Student: The target is a MarR family transcriptional regulator from Sphingomonadales: MTILDDVERFVSRLSPEPVCDDCIAEKLGLSVRQHANHKTRELAGSNGFERRKDPCSLCGGVTKLVIRRH

The starting nanobody, numbered sequentially along its chain, is: QVQLVESGGGLVQPGGSLRLSCAASGSLFHIFDRGWYRQAPGKQRELVAHITSRGTTNYADSVKGRFTISRDNAKNTVYLQMNSLKPEDTAVYYCNEIFYIVTPDGRYELKPVASWGQGTQVTVSS

A model of the two together, with the target as the first chain:
């Protein structure tokens, strides 16, 4: 399984909760936070994935760059 | 996507025991907390047992001391050992992945993943 697959599955399981790149990296054990950012950018705009600035459901940060799956 | 298959239910007399299993397909099994819920006819689904990704367990008061949740990450399987069963335990039992969210007012709320398996029926009757 690729990092993209893991990110896609993780965000999909939390649907419809928005989650930020930092929380994705932490939960999946990614050593480089930018791997999460690159993958959420790749997912956004198709298959119900949407990126925006919103509160993160996992950490509670109020203005985060998050992704969710409708 | 994850699929959850519950099994091990059946008809048992009061005081009896059953062991439920929950096979999860897909990756990321070790990341999520897991739990067993039950739903009796006309009632809301309730969480009865919770096991964290690190193995810490919590139980509803109504089952504490009688039920034991466990997980086997190598087999992607969660178990519920149910002892000293009572007619009040009659319900459809569901397993699920669970995660915490932070609500807008800053409180922690435990949520199940939105999709559910078919469940397994447990009936305790003489």
């Amino acid at each position: 399984m690729t990092i993209l697959d893991d990110v896609e599955r993780f965000v999909s399981r939390l649907s419809p909760e928005p989650v930020c790149d930092d929380c994705i990296a932490e939960k999946l054990g990614l050593s480089v936070r930018q791997h999460a950012n690159h993958k959420t950018r790749e997912l956004a705009g198709s298959n119900g994935f949407e990126r925006r600035k919103d509160p993160c459901s996992l950490c509670g940060g109020v203005t985060k760059l998050v992704i969710r799956r409708h | 996507q994850v699929q959850l298959v519950e099994s091990g239910g059946g008809l048992v007399q009061p005081g009896g025991s059953l062991r439920l299993s929950c096979a999860a397909s897909g990756s990321l099994f070790h990341i999520f907390d897991r739990g067993w819920y039950r739903q009796a006819p006309g009632k809301q689904r309730e969480l009865v047992a919770h096991i964290t990704s690190r193995g810490t367990t919590n139980y509803a008061d109504s089952v504490k001391g009688r039920f034991t949740i466990s997980r086997d990450n190598a087999k992607n399987t969660v178990y519920l050992q149910m002892n000293s069963l009572k007619p009040e335990d009659t319900a459809v039992y569901y397993c699920n992945e669970i995660f915490y969210i932070v609500t807008p007012d800053g409180r922690y709320e435990l949520k199940p993943v939105a999709s559910w398996g078919q469940g397994t029926q447990v009936t305790v009757s003489s």

Tutor: All structures and binding outcomes here are computed predictions, not measurements.

Student: Is binding preserved in the candidate with S27T and I101L?

Tutor: No, predicted binding is reduced, so the starting design stays the reference. In CDR1, Thr27 keeps serine's backbone hydrogen bond to target Arg13 but loses the bond to target Arg9. In CDR3, Leu101 meets target Glu17 and Ser57 as isoleucine does. Binder Val113 also leaves Arg13, while binder Arg34 comes near that like charge. Either mutation could be responsible.

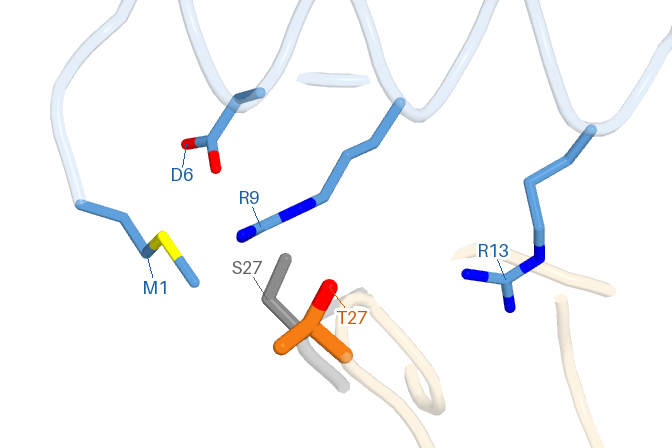
S27T with the old side chain gray, the new one orange, and target Met1, Asp6, Arg9 and Arg13 blue. These views use one predicted model apiece and draw its polar contacts as dashes; the text follows the consensus of the predictions, so the two can differ.

Student: Is K111E tolerated without loss of affinity?

Tutor: No, predicted affinity falls sharply. Lys111 in CDR3 forms a salt bridge with target Glu17, and with glutamate there the model cannot place the binder reliably. Swapping attraction for repulsion between two acids is the likely cause.

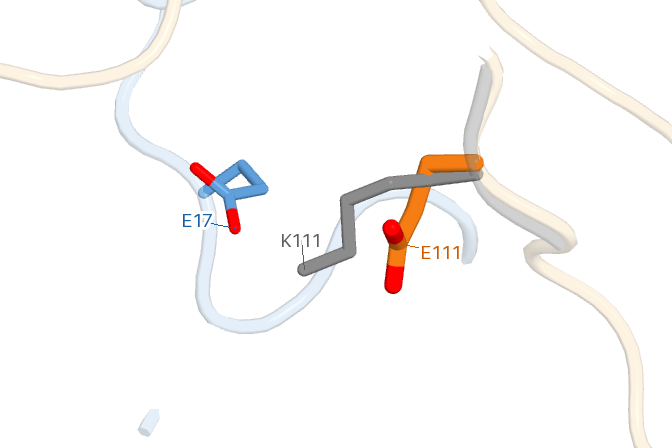
K111E beside target Glu17.

Student: I'm deciding whether to order F99I with E109Y. Does it bind better or worse than the reference?

Tutor: Better in the prediction, and it becomes the reference. In CDR3, Phe99 lies against target Leu14 and Glu17, whereas Ile99 reaches target Phe10, Leu14 and Leu58, an all-hydrophobic setting that plausibly suits it. Tyr109 grazes target Glu17, where glutamate has no lasting contact. Binder Ser27 loses its bond to target Arg9, so that bond seems dispensable. The two mutations' contributions can't be separated.

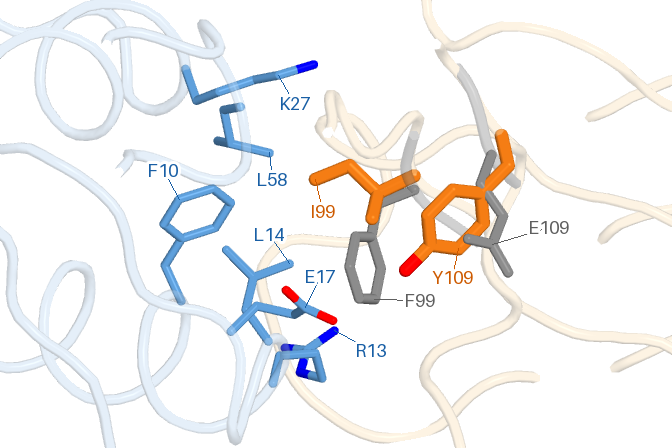
F99I and E109Y with target Phe10, Arg13, Leu14, Glu17, Lys27 and Leu58.

Student: Does F32G with V113R sacrifice binding strength?

Tutor: Yes, a great deal of predicted strength goes, and no dependable complex emerges. Phe32 in CDR1 rests on target Phe10 and Arg13, and glycine removes its ring entirely. Val113 in CDR3 only brushes Arg13, but arginine there could put two positive charges together. Both changes may hurt.

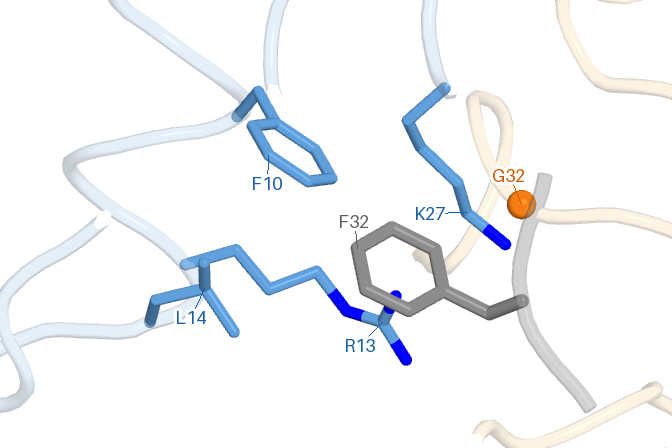
F32G with target Phe10, Arg13, Leu14 and Lys27.

Student: Should F32Y with I99V be considered a gain-of-binding candidate?

Tutor: No, it is predicted to lose binding. Tyr32 keeps the contacts with target Phe10 and Arg13, but the smaller Val99 retains only target Leu14. Binder Ser27 loses its backbone bond to Arg13, and binder Leu28 slips off target Arg9 and Phe10. A new hydrogen bond from binder Tyr109 to target Glu17 apparently doesn't compensate.

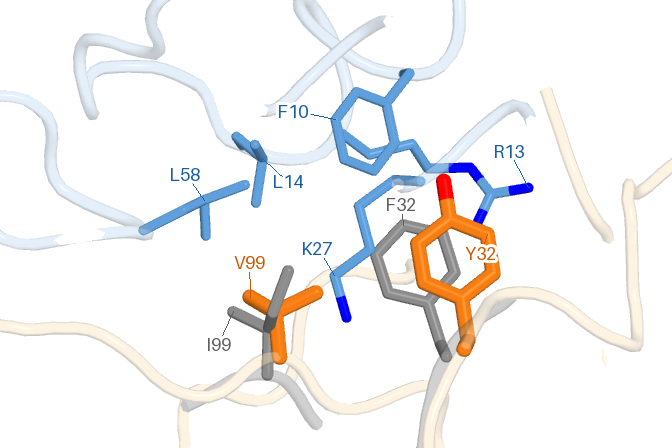
F32Y and I99V with target Phe10, Arg13, Leu14, Lys27 and Leu58.

Student: Is binding preserved with F32Y and V102L?

Tutor: No, it is greatly reduced in the model, which settles on no reliable arrangement. In the reference, CDR3's Val102 bonds backbone to backbone with target Ser57 and lies along target Leu58, Cys59 and Gly60. Leucine might disturb that fit, or the hydroxyl of Tyr32 might sit badly near target Phe10.

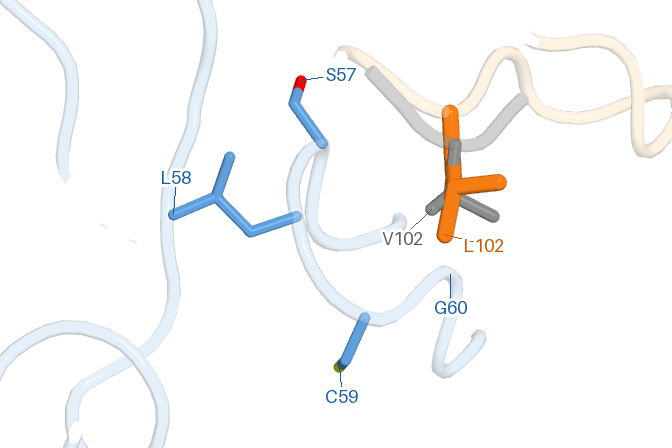
V102L with target Ser57, Leu58, Cys59 and Gly60.

Student: Are S27E and P104Y tolerated without loss of affinity?

Tutor: Yes, predicted affinity is about unchanged, and the reference stays. Glu27 keeps the backbone bond to target Arg13 and adds contact with target Arg9. In CDR3, Tyr104 gives up proline's contact with target Pro55, and binder Ile99 leaves target Phe10. These changes may cancel, or each may matter little.

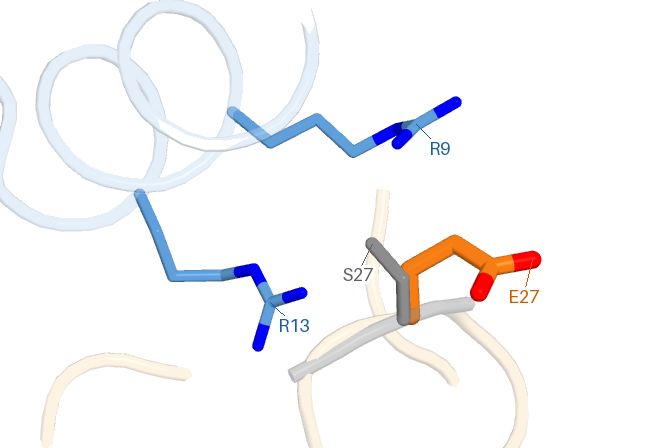
S27E with target Arg9 and Arg13.

Student: Would a candidate with Y100S and I101Y bind better or worse than the reference?

Tutor: Worse; predicted binding drops. Binder Tyr100 only skims target Ser57 and Leu58, and serine skims just Leu58. Tyr101 keeps isoleucine's contacts with target Glu17 and Ser57 and adds Leu58. The contacts don't explain the drop, though a large side chain at 100 might help shape CDR3.

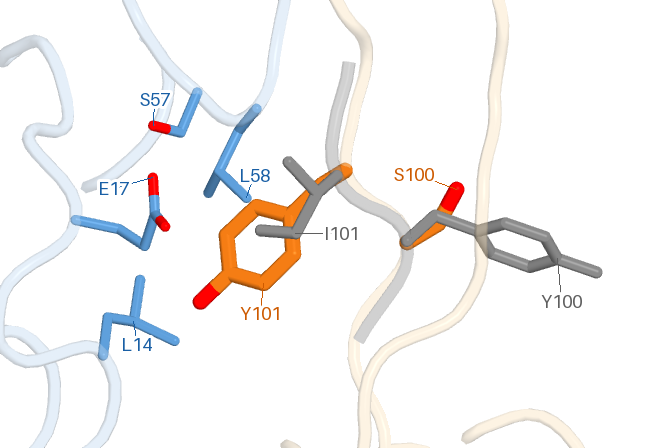
I101Y and Y100S with target Leu14, Glu17, Ser57 and Leu58.

Student: Does F32Y with I99L sacrifice binding strength?

Tutor: Yes, the predicted loss is large. Tyr32 still meets target Phe10 and Arg13, while Leu99 keeps target Phe10 and Leu14 but misses Leu58. Binder Ser27 and Leu28 lose contacts as before, despite new hydrogen bonds from binder Tyr109 and Lys111. Alongside Tyr32, leucine fares worse than valine, suggesting that branching near the backbone suits position 99. Tyr32 is also suspect, as every candidate carrying it declines.

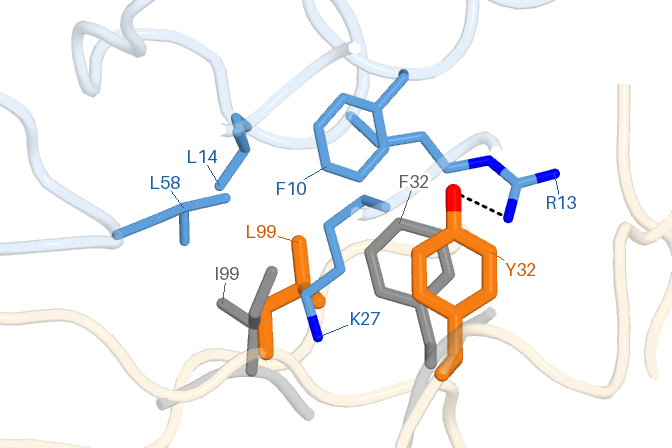
I99L and F32Y with target Phe10, Arg13, Leu14, Lys27 and Leu58.

Student: Should I101F be considered a gain-of-binding mutation?

Tutor: No, it is predicted to be neutral. Phe101 keeps target Glu17 and Ser57 and also reaches target Leu14 and Leu58. There seems to be room for a ring, but the wider contact brings no evident benefit.

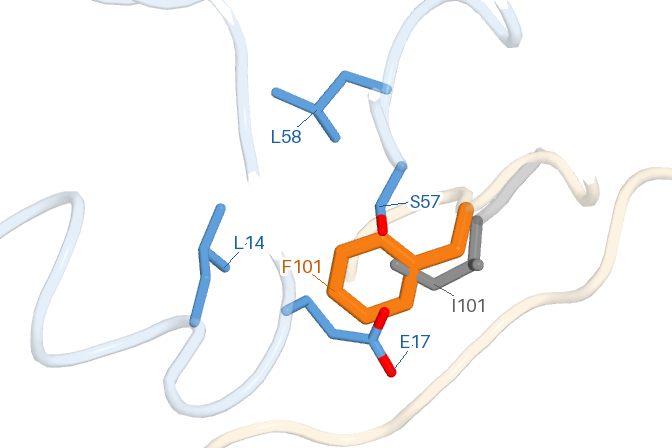
I101F with target Leu14, Glu17, Ser57 and Leu58.

Student: Is binding preserved with V102S?

Tutor: Yes, essentially preserved in the model. Ser102 retains the backbone bond to target Ser57 and the contact with Cys59, trading valine's other packing for a hydrogen bond to the backbone of target Leu58. The main chain may matter most here.

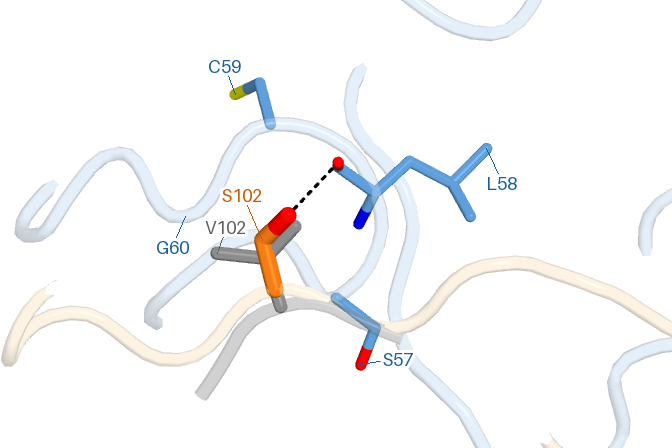
V102S with target Ser57, Leu58, Cys59 and Gly60.

Student: Is V102F tolerated without loss of affinity?

Tutor: Yes, with computed affinity about the same. Phe102 keeps the bond to target Ser57 and rests on target Leu58 and Cys59, losing only Gly60. Since both small and large side chains fit, the decline with F32Y and V102L more likely involves Tyr32, though leucine alone is untested.

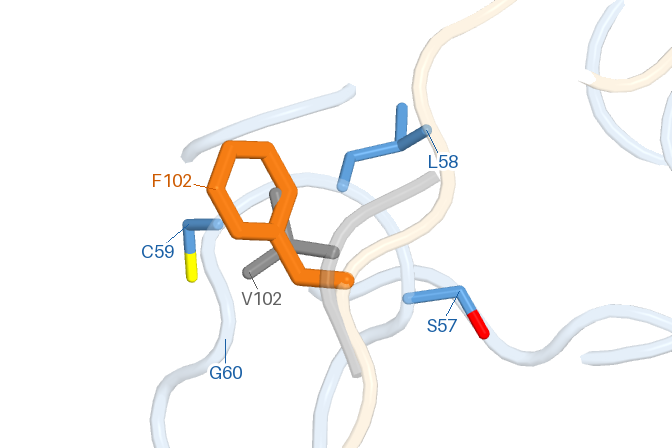
V102F with target Ser57, Leu58, Cys59 and Gly60.

Student: If I order S27D, should I expect better or worse binding than the reference?

Tutor: Neither; the prediction is about the same. Asp27 keeps the backbone bond to target Arg13 and adds a salt bridge with target Arg9. An exposed charge pair may barely repay the cost of shedding water.

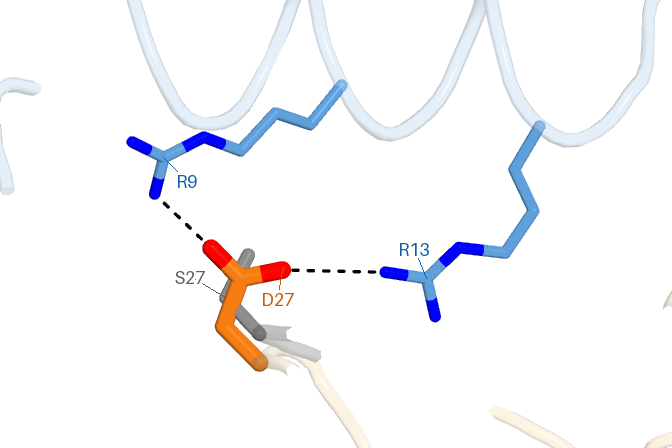
S27D with target Arg9 and Arg13.

Student: Does I31L with F32L sacrifice binding strength?

Tutor: Yes, heavily in the prediction, with no trustworthy bound structure. In the reference, CDR1's Ile31 sits against target Phe10, Lys27 and Leu28, and binder Phe32 against target Phe10 and Arg13. Both replacements are hydrophobic, so this patch probably needs particular shapes, whether the branching at 31, the ring at 32 or both.

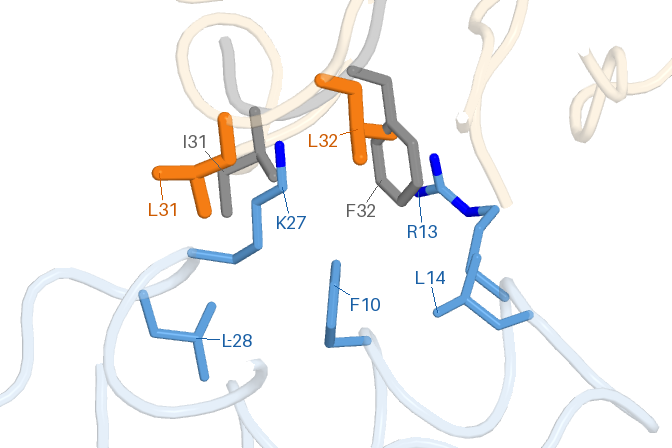
I31L and F32L with target Phe10, Arg13, Leu14, Lys27 and Leu28.

Student: Should E97Y with I101Y be considered a gain-of-binding candidate?

Tutor: No, predicted binding falls steeply and the binder's placement becomes uncertain. Glu97 in CDR3 forms a salt bridge with target Arg13, which tyrosine cannot replace. I101Y, near target Glu17, appears earlier with a milder decline, so losing the acid probably contributes, though neither mutation is isolated.

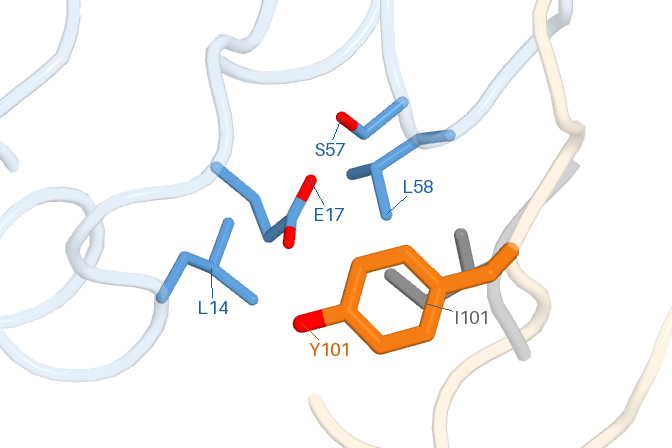
I101Y with target Leu14, Glu17, Ser57 and Leu58.

Student: Is binding preserved with I31V?

Tutor: Preserved and improved, according to the model, so this becomes the reference. Val31 touches the same target residues as isoleucine: Phe10, Lys27 and Leu28. The contacts don't explain the gain, but valine keeps the branching with one less carbon and may fit more comfortably.

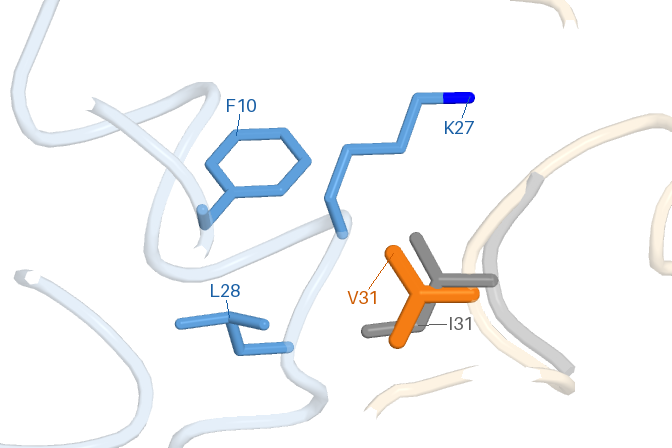
I31V with target Phe10, Lys27 and Leu28.

Student: Is L28R tolerated without loss of affinity?

Tutor: No, much of the predicted affinity is lost. Binder Leu28 in CDR1 nestles among target Asp6, Arg9, Phe10 and Leu28, and arginine keeps only the last. Binder Val31 leaves target Phe10 and Leu28, and binder Ser27 loses its backbone bond. A long, charged side chain in this largely nonpolar spot probably dislodges the loop.

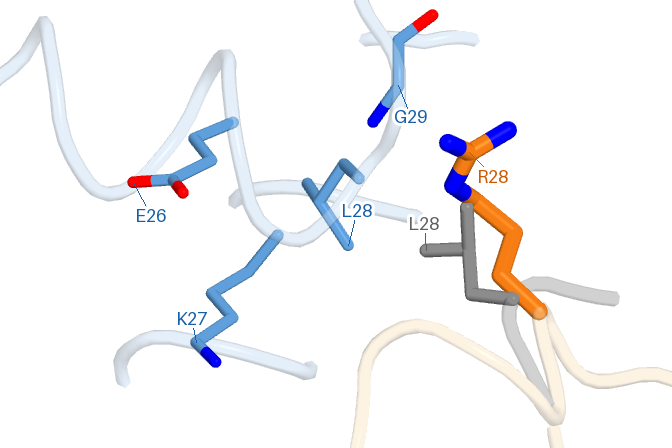
L28R, with the old binder laid onto the new pose, near target Glu26, Lys27, Leu28 and Gly29.

Student: Would Y100L with Y108K bind better or worse than the reference?

Tutor: Better; predicted binding improves, and this becomes the reference. Leu100 grazes target Ser57 and Leu58 just as tyrosine does, and position 108 in CDR3 has no stable contact either way. Binder Ile101 even loses target Ser57. The contacts offer no explanation; an effect on loop shape from either mutation is possible.

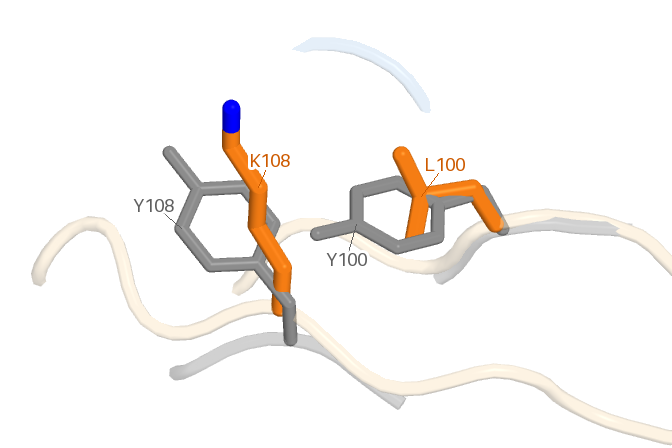
Y100L and Y108K, with no target residue close enough to be drawn.

Student: Does S27G with H30Y sacrifice binding strength?

Tutor: No, predicted strength is preserved, and the reference stays. Gly27 still makes the backbone bond to target Arg13, which needs no side chain. In CDR1, Tyr30 lightly touches target Lys27 and Leu28, where histidine has no persistent contact.

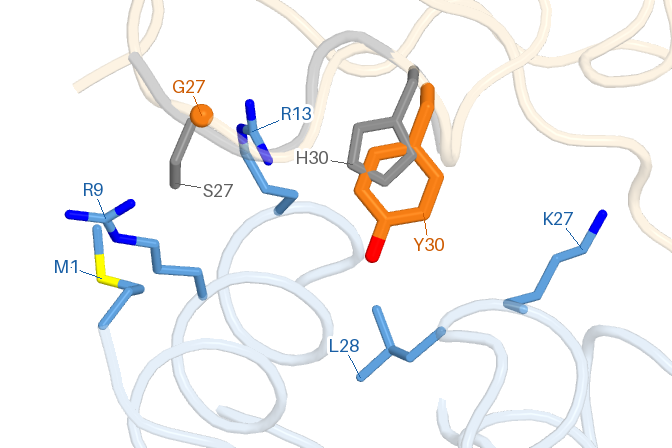
S27G and H30Y with target Met1, Arg9, Arg13, Lys27 and Leu28.

Student: Which design is best overall, and what does this target want?

Tutor: The best carries I31V, F99I, Y100L, Y108K and E109Y. It has a confidently modelled interface and is predicted to bind far better than the start: QVQLVESGGGLVQPGGSLRLSCAASGSLFHVFDRGWYRQAPGKQRELVAHITSRGTTNYADSVKGRFTISRDNAKNTVYLQMNSLKPEDTAVYYCNEIILIVTPDGRKYLKPVASWGQGTQVTVSS

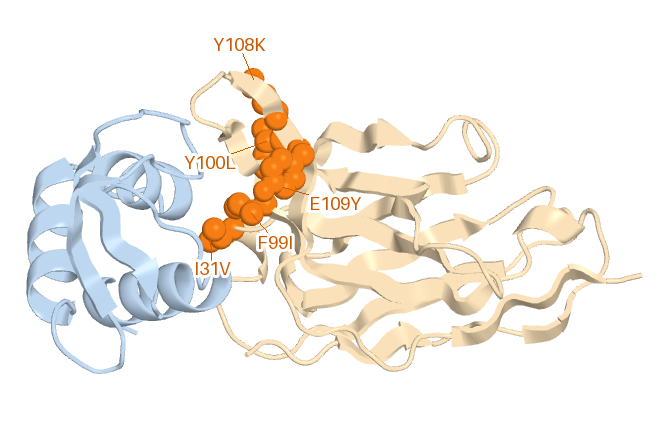
The final complex, target pale blue and binder pale orange, with side chains that differ from the start as orange spheres.

Tutor: The predictions favor closely fitting hydrophobic side chains around the target's helical Phe10, Leu14 and Leu28. On the binder, that means leucine at 28, valine at 31, phenylalanine at 32 and isoleucine at 99, which also reaches target Leu58. They favor keeping two salt bridges, binder Glu97 to target Arg13 and binder Lys111 to target Glu17.

Binder positions 27 and 102 supply backbone hydrogen bonds to target Arg13 and Ser57 and accept varied side chains, while 101 takes isoleucine or phenylalanine. Leu100, Lys108 and Tyr109 are worth retaining, though their individual roles are unresolved.

The clearest things to avoid are arginine at 28 and an acid at 111. Replacing Phe32, Glu97 or Ile99 also looks risky, although that evidence comes from paired mutations. Extra contacts at 27 or 101 bring no predicted gain on their own.